The target is a DUF1902 domain-containing protein from Bosea sp.: MDSKLALRVFVSHDAANSVWFVVESDIPGLNVEAPSLDALVEAVTDLAPDLIGDNMRDRDRASSEIAISIRHQLTVKPLQAA

The starting binder is an antibody Fv: VH: QVQLVQSGAEVKKPGSSVKVSCKASGGTGRRQIISWVRQAPGQGLEWMGWILVRYGVFNYAQKFQGRVIITADESSNTAYMELNSLKSEDTAVYYCAKMDYGSSYDYDDKDTGSLDIWGQGTMVTVSS VL: DIVLTQTPLSLPVSLGDQASISCRSSQSILYYNGIDRFHWYLQKPGQSPKLLIYKASNRESGVPDRFSGSGSGTDFTLKISRVEAEDLGVYFCSQLDVNMRFTFGAGTKLELK

The predicted pose of the binder on its target:
């Protein structure tokens, strides 16, 4: 990453309530819930420039592009030989 | 100019639910965020949550987490607030209010989350 | 959560008086971009609240210049240079925090002596 900063947004799914939500974010203010992952991603893309500019002074440099990584971690168990 | 028109007054029994609507008219920008704020008789203002109408993305005040459901219908430009398990202390006027928060190519200095347009309020009375 | 403490809670005045209302935040609300996300509202009897001052010191369209907002960070003041009958009502301060959540002060009732 030579000139771009990467900010992480961790998301999770609450299957019982059928919502996706932000668990943790490098961008302060992304404490949001959505009815689908697609809606959450679109809202993050829409809100992030303003939240970065408002809440993250070091990230508000002109001409810099900022990459956003939206992550959902899953845990699986490997199959065992019979 | 944007106007917010809310559904009419309601009388409810304890333990029931209420759903208040808030219809925006008069044209809006790309990012319409509707906040819900209530006011018990003789009391101050209490924020309940907001919804970004276009995407249905929401944020609830911690006090109301688990009891409030805020939804939106983009096609009718209407937001809804449902409050469950009503108690007598939920008797209040419920307001919707528009917040414009976000970037503007014109350097709009109102983009700091002010609630500039308010609905007329919906009285919800919870009595035995 | 950020707590906004308004003083006084009641402010009796005569018409033509100068009025001053204070709002103190439990922590600084001045953000890295130099903006206080702090606003004043007026609620007249029987009406919805209306935005009066946004961003601590900016008058909303149609608000007379006898209203002025000042302060930054933790201490904010609303002043009315010459109170008129239409100014009576309850004044609320509010803030939007970094998590995009609102809080309001308890309100200050401006009323005739």

The site joins a strand around Val32 and Glu33 to a helical surface, where Ala43, Leu47 and Leu51 lie among the acidic Glu42, Asp46, Asp50 and Asp54. Target residues have no prefix; binder residues carry H: (heavy) or L: (light) and are numbered sequentially along each chain. Every structure and every verdict on binding comes from computation, not measurement.

The first trial puts asparagine in place of L:Arg37, which forms a salt bridge from CDR-L1 to Asp54. Is this swap harmful or helpful to the complex?

Prediction: Harmful, so the starting design stays. The variant cannot be placed reliably on the target. A short, neutral amide probably cannot replace arginine's reach and charge.

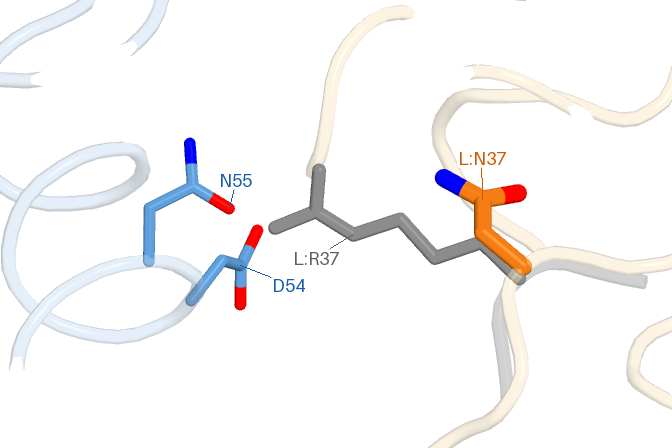
Asparagine in place of L:Arg37 near Asp54 and Asn55, with the old side chain gray, the new one orange and target residues blue. Here and below, any dashes link polar atoms that lie close in one sampled model; a bond that most other predictions lack is treated as absent in the text.

In CDR-H2, H:Phe58 rests against Glu33, and their backbones share a hydrogen bond. Should tyrosine in place of H:Phe58 bind worse than the best design so far?

Prediction: No, about the same, and phenylalanine stays. Tyrosine keeps those contacts and adds a hydrogen bond to Glu33, while H:Arg30 loses its salt bridge to Asp46. The added bond may merely replace one with water.

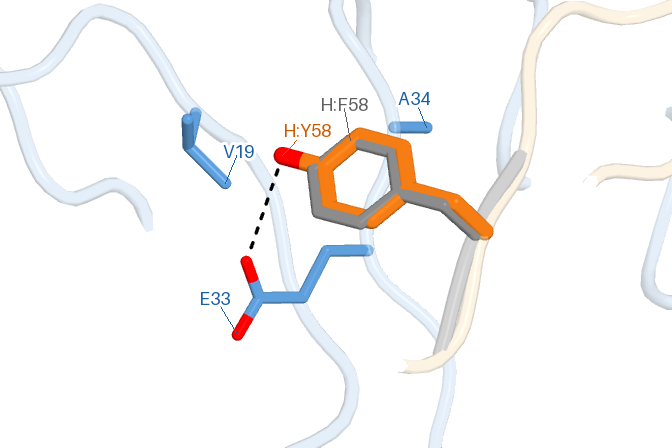
Tyrosine in place of H:Phe58, beside Val19, Glu33 and Ala34.

H:Trp50 in CDR-H2 lies against Val32, while L:Asn33 in CDR-L1 grazes Gly53 and Asp54. Is binding better with tyrosine in place of each?

Prediction: No, it is worse, and both swaps are dropped. H:Tyr50 hardly reaches Val32, and L:Tyr33 only brushes Gly53 and Arg61. Losing tryptophan's broad nonpolar face may matter, but neither swap is tested alone.

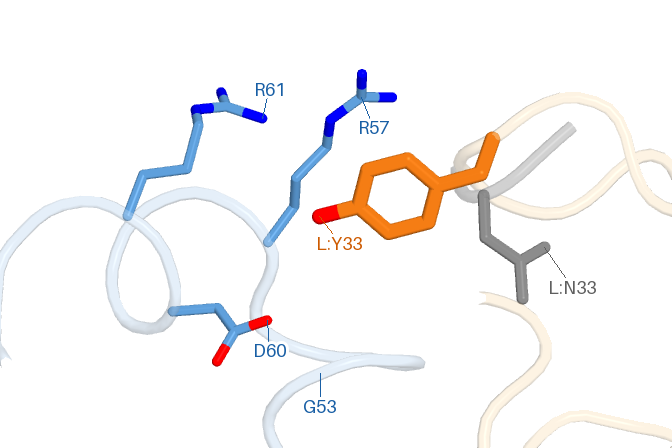
Tyrosine in place of L:Asn33 near Gly53 and Arg61, with the old binder overlaid on the new pose.

L:Asn99 in CDR-L3 sits against Asn31 and hydrogen-bonds to it. How does histidine in place of L:Asn99 affect the binder?

Prediction: It probably underperforms by a wide margin, so asparagine stays. No trustworthy pose emerges, though the ring may be too bulky for this close polar contact.

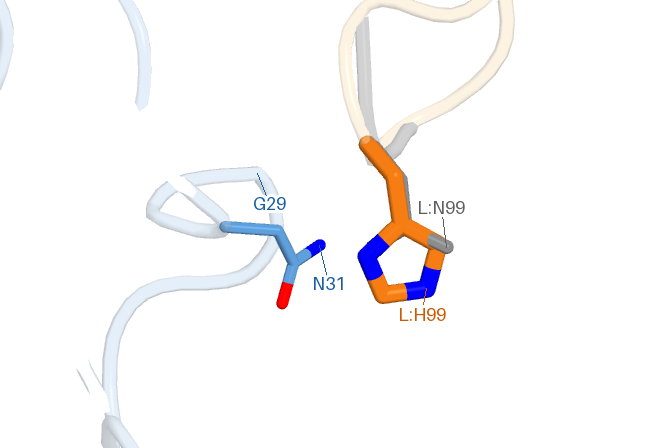
Histidine in place of L:Asn99 near Gly29 and Asn31, overlaid on the earlier design's pose.

H:Met99 in CDR-H3 makes no lasting contact with the target. Does leucine in place of H:Met99 gain or lose affinity?

Prediction: It gains a great deal, giving a new best design so far. Leucine makes no lasting contact either, and the bridge from H:Arg30 to Asp46 disappears, so contacts do not explain the gain. Perhaps the less flexible side chain steadies the loop.

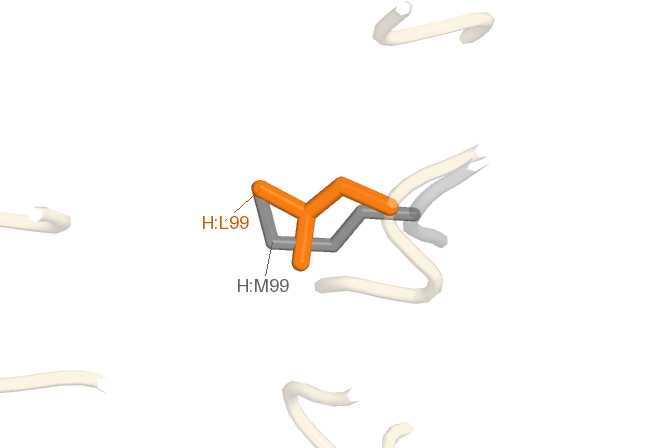
Leucine in place of H:Met99, with no target residue near enough to show.

In CDR-L3, L:Val98 leans on Asn55 and hydrogen-bonds to it through the backbone, while L:Asn99 bonds to Asn31. Does serine in place of each weaken the interaction?

Prediction: No, it tightens, and both serines are carried forward with H:Leu99. The hydrogen bonds survive, valine's packing goes, and L:Met100 now meets Leu47. Smaller side chains may let the loop settle more comfortably, though the credit belongs to the pair.

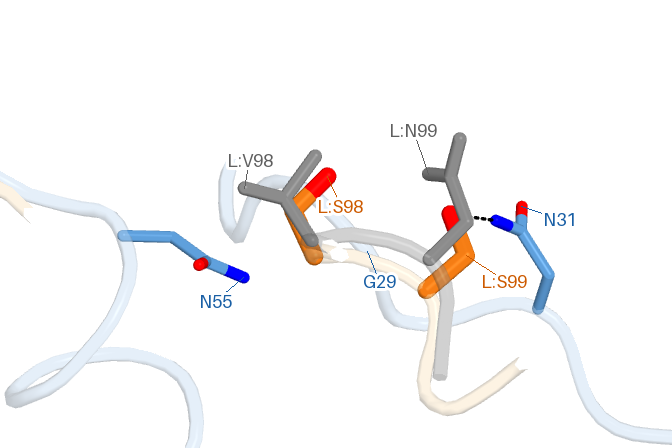
Serines in place of L:Val98 and L:Asn99, with Gly29, Asn31 and Asn55.

H:Asn59 in CDR-H2 hydrogen-bonds to the backbone of Asn31, and H:Ser103 in CDR-H3 now only skims Asp50. Is serine in place of H:Asn59, with arginine in place of H:Ser103, harmful or helpful?

Prediction: Neither; roughly neutral, and the pair is not kept. H:Ser59 preserves the bond to Asn31. H:Arg103 bonds to Asp50 through its backbone without forming a salt bridge, so its charge seems to go unused.

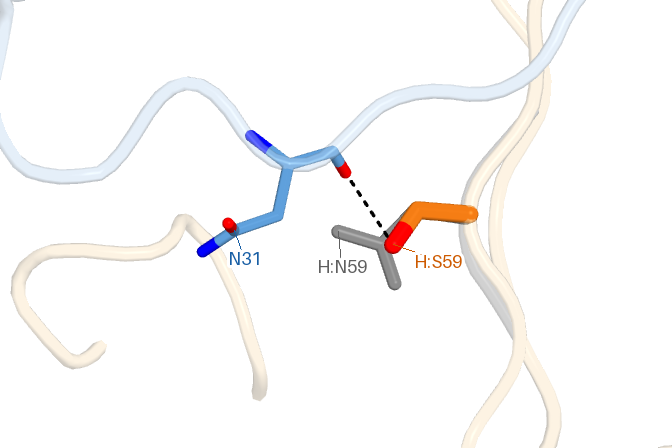
Serine in place of H:Asn59, beside Asn31.

H:Gly102 in CDR-H3 makes only glancing contact with Asp50. Should arginine in place of H:Gly102 bind worse than the best design so far?

Prediction: Yes, worse, so glycine stays. Despite its opposite charge, arginine also just grazes Asp50. The loop may need glycine's small size or backbone freedom.

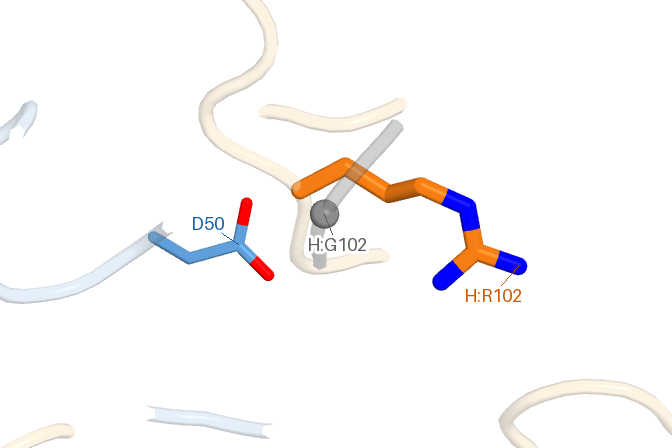
Arginine in place of H:Gly102, beside Asp50.

The next trial changes the same glycine at the fringe of Asp50. Is binding better with valine in place of H:Gly102, or not?

Prediction: Not better but far worse, and glycine stays again. Valine scarcely meets Asp50, although new packing appears between H:Arg31 and Leu47, H:Ser103 and Asp50, and H:Tyr105 and Gly53. These contacts do not explain the loss. Valine branches close to the backbone and may strain a turn that glycine makes easily.

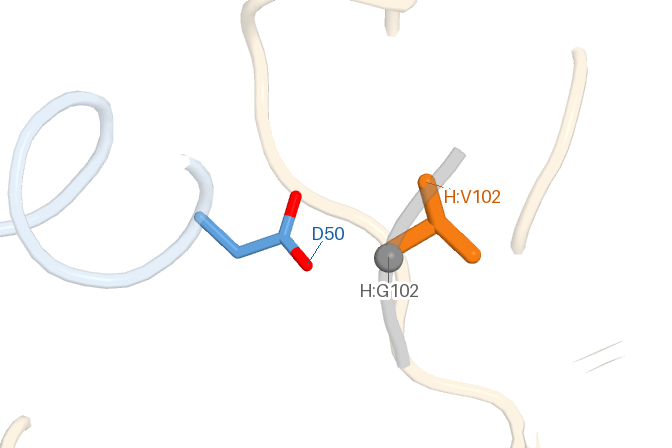
Valine in place of H:Gly102, beside Asp50.

H:Tyr101 in CDR-H3 lies across Asp50 and Asp54 and hydrogen-bonds to the latter. How does arginine in place of H:Tyr101 compare with the best design so far?

Prediction: It probably falls far short, and tyrosine stays. The pose is too uncertain to read. Even beside acidic residues, positive charge seems a poor substitute for a fitted ring and hydroxyl.

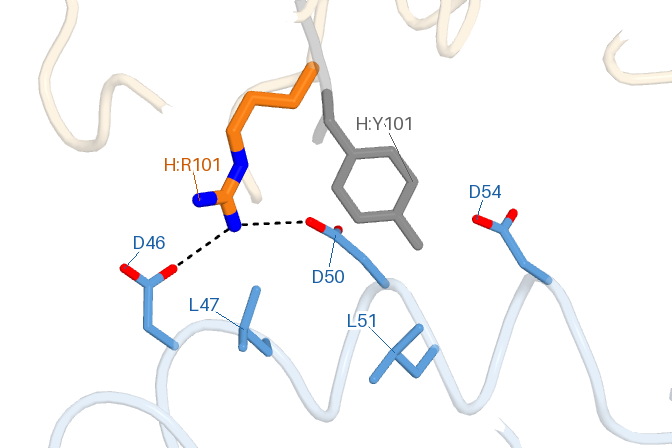
Arginine in place of H:Tyr101, with Leu47, Asp50 and Asp54.

H:Val57 in CDR-H2 nestles among Val32, Ala34, Ala39 and Ala43. Does alanine in place of H:Val57 gain or lose affinity?

Prediction: It gains affinity, and the swap joins the best design so far. Alanine touches this patch only lightly, but H:Leu52 now presses against Ala43 and Leu47. Trimming one side chain apparently lets a neighbor reach the helix's nonpolar face.

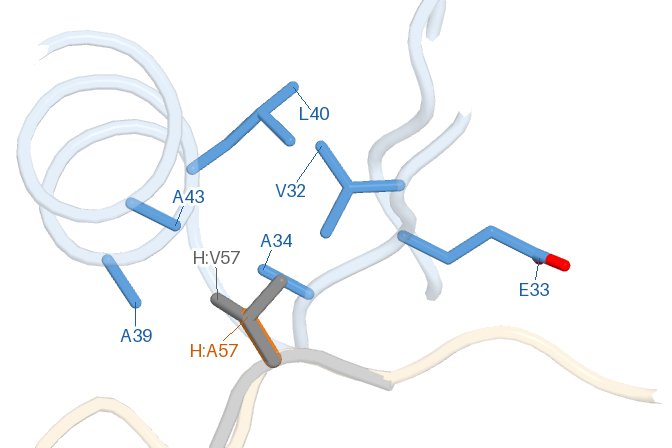
Alanine in place of H:Val57, with Val32, Ala34, Ala39 and Ala43.

In this design, the backbone of H:Ser103 hydrogen-bonds to Asp50. Does glycine in place of H:Ser103 weaken the interaction?

Prediction: No, it is essentially unaffected, and serine stays. Glycine makes the same backbone bond, as arginine does, suggesting that the side chain matters little here.

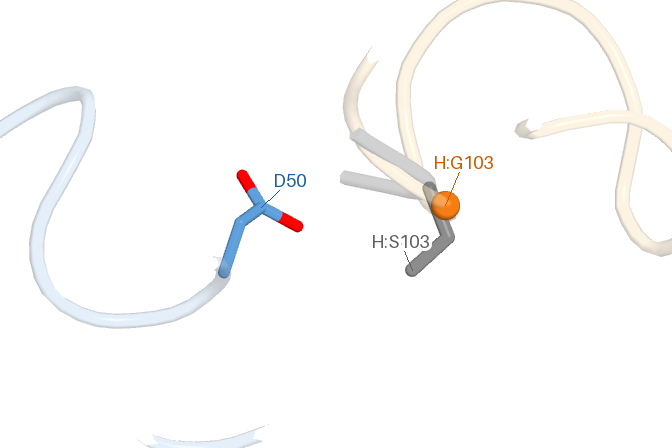
Glycine in place of H:Ser103, beside Asp50.

L:Tyr32 in CDR-L1 spreads over Asn55, Met56 and Arg57. Is isoleucine in place of L:Tyr32 harmful or helpful?

Prediction: Neither; roughly neutral, so tyrosine remains. Isoleucine packs against Arg57 alone, but L:Asn33 gains a hydrogen bond to the backbone of Gly53, which may compensate.

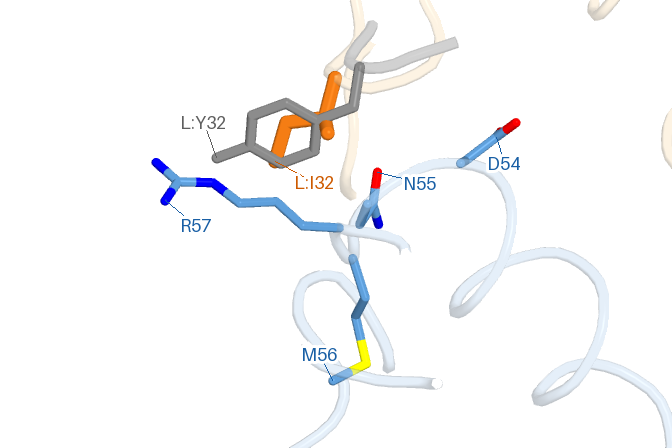
Isoleucine in place of L:Tyr32, with Asn55, Met56 and Arg57.

H:Tyr105 in CDR-H3 just brushes Asp46. Should phenylalanine in place of H:Tyr105 bind worse than the best design so far?

Prediction: No, about the same, and the swap is set aside. Phenylalanine has no persistent target contact, and the missing hydroxyl probably contributes little.

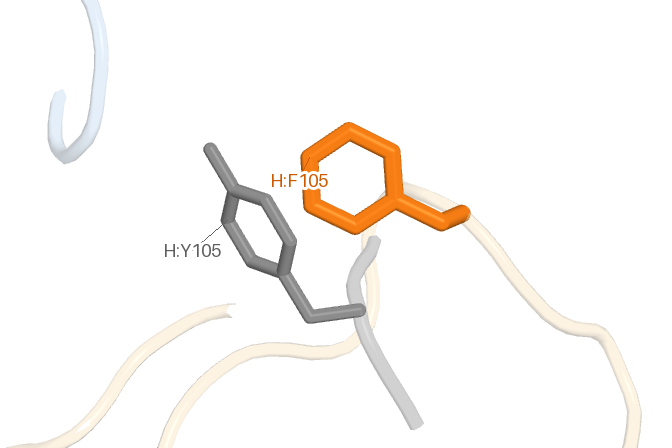
Phenylalanine in place of H:Tyr105, with the old binder overlaid on the new pose and no target residue near enough to show.

H:Tyr55 in CDR-H2 lies along Glu42, Ala43 and Asp46, hydrogen-bonding to Asp46, while L:Ser99 bonds to Asn31. Is binding better with arginine in place of H:Tyr55 and isoleucine in place of L:Ser99?

Prediction: No, it is far worse, and neither swap is kept. H:Arg55 rests on Ala39, both it and H:Arg54 form salt bridges with Glu42, and H:Tyr101 reaches Leu47. L:Ile99 meets Gly29 but cannot offer Asn31 a hydroxyl. The lost hydrogen bonds and ring packing probably outweigh these additions, though the swaps' effects cannot be separated.

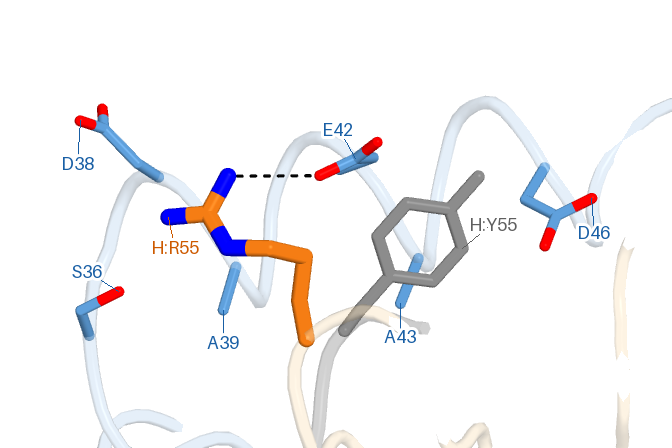
Arginine in place of H:Tyr55, with Ala39, Glu42, Ala43 and Asp46.

The best design overall carries H:Ala57, H:Leu99, L:Ser98 and L:Ser99. Its interface is modelled with confidence, and it is predicted to bind far better than the start.

Its sequence is: VH: QVQLVQSGAEVKKPGSSVKVSCKASGGTGRRQIISWVRQAPGQGLEWMGWILVRYGAFNYAQKFQGRVIITADESSNTAYMELNSLKSEDTAVYYCAKLDYGSSYDYDDKDTGSLDIWGQGTMVTVSS VL: DIVLTQTPLSLPVSLGDQASISCRSSQSILYYNGIDRFHWYLQKPGQSPKLLIYKASNRESGVPDRFSGSGSGTDFTLKISRVEAEDLGVYFCSQLDSSMRFTFGAGTKLELK

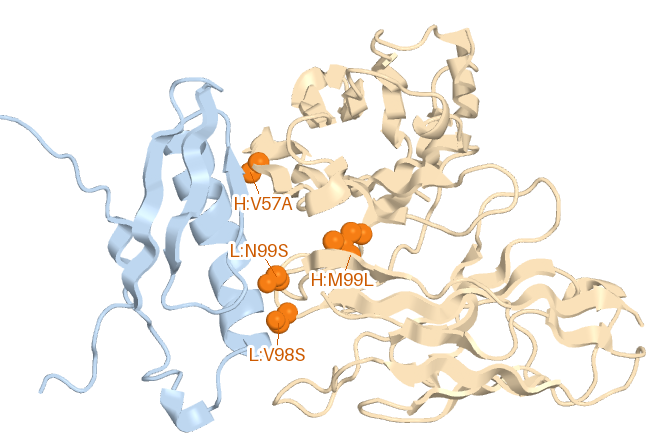
The final complex, with the target pale blue, the binder pale orange and side chains that differ from the start as orange spheres.

What, then, does this target want? Along the acidic helical surface, the predictions favor a long, positive side chain at L:Arg37 and a hydrogen-bonding ring at H:Tyr101, both engaging Asp54. H:Arg31 forms salt bridges to Asp46 and Asp50, while nonpolar H:Leu52 and L:Met100 cover Ala43, Leu47 and Leu51, though no trial varies these binder residues. H:Phe58 pairs with the strand through its backbone, and tyrosine serves about as well. Keeping the rings of H:Trp50 and H:Tyr55 looks prudent, on the evidence of paired swaps only.

Around these anchors, the predictions favor compact residues: H:Ala57, H:Gly102, and the pair L:Ser98 and L:Ser99, which retains the bonds to Asn55 and Asn31. They also strongly favor H:Leu99, away from direct contact. They disfavor shortening L:Arg37 to a neutral amide, adding bulk at H:Gly102 or L:Ser99, and trading H:Tyr101 for arginine, however inviting the acidic surface looks.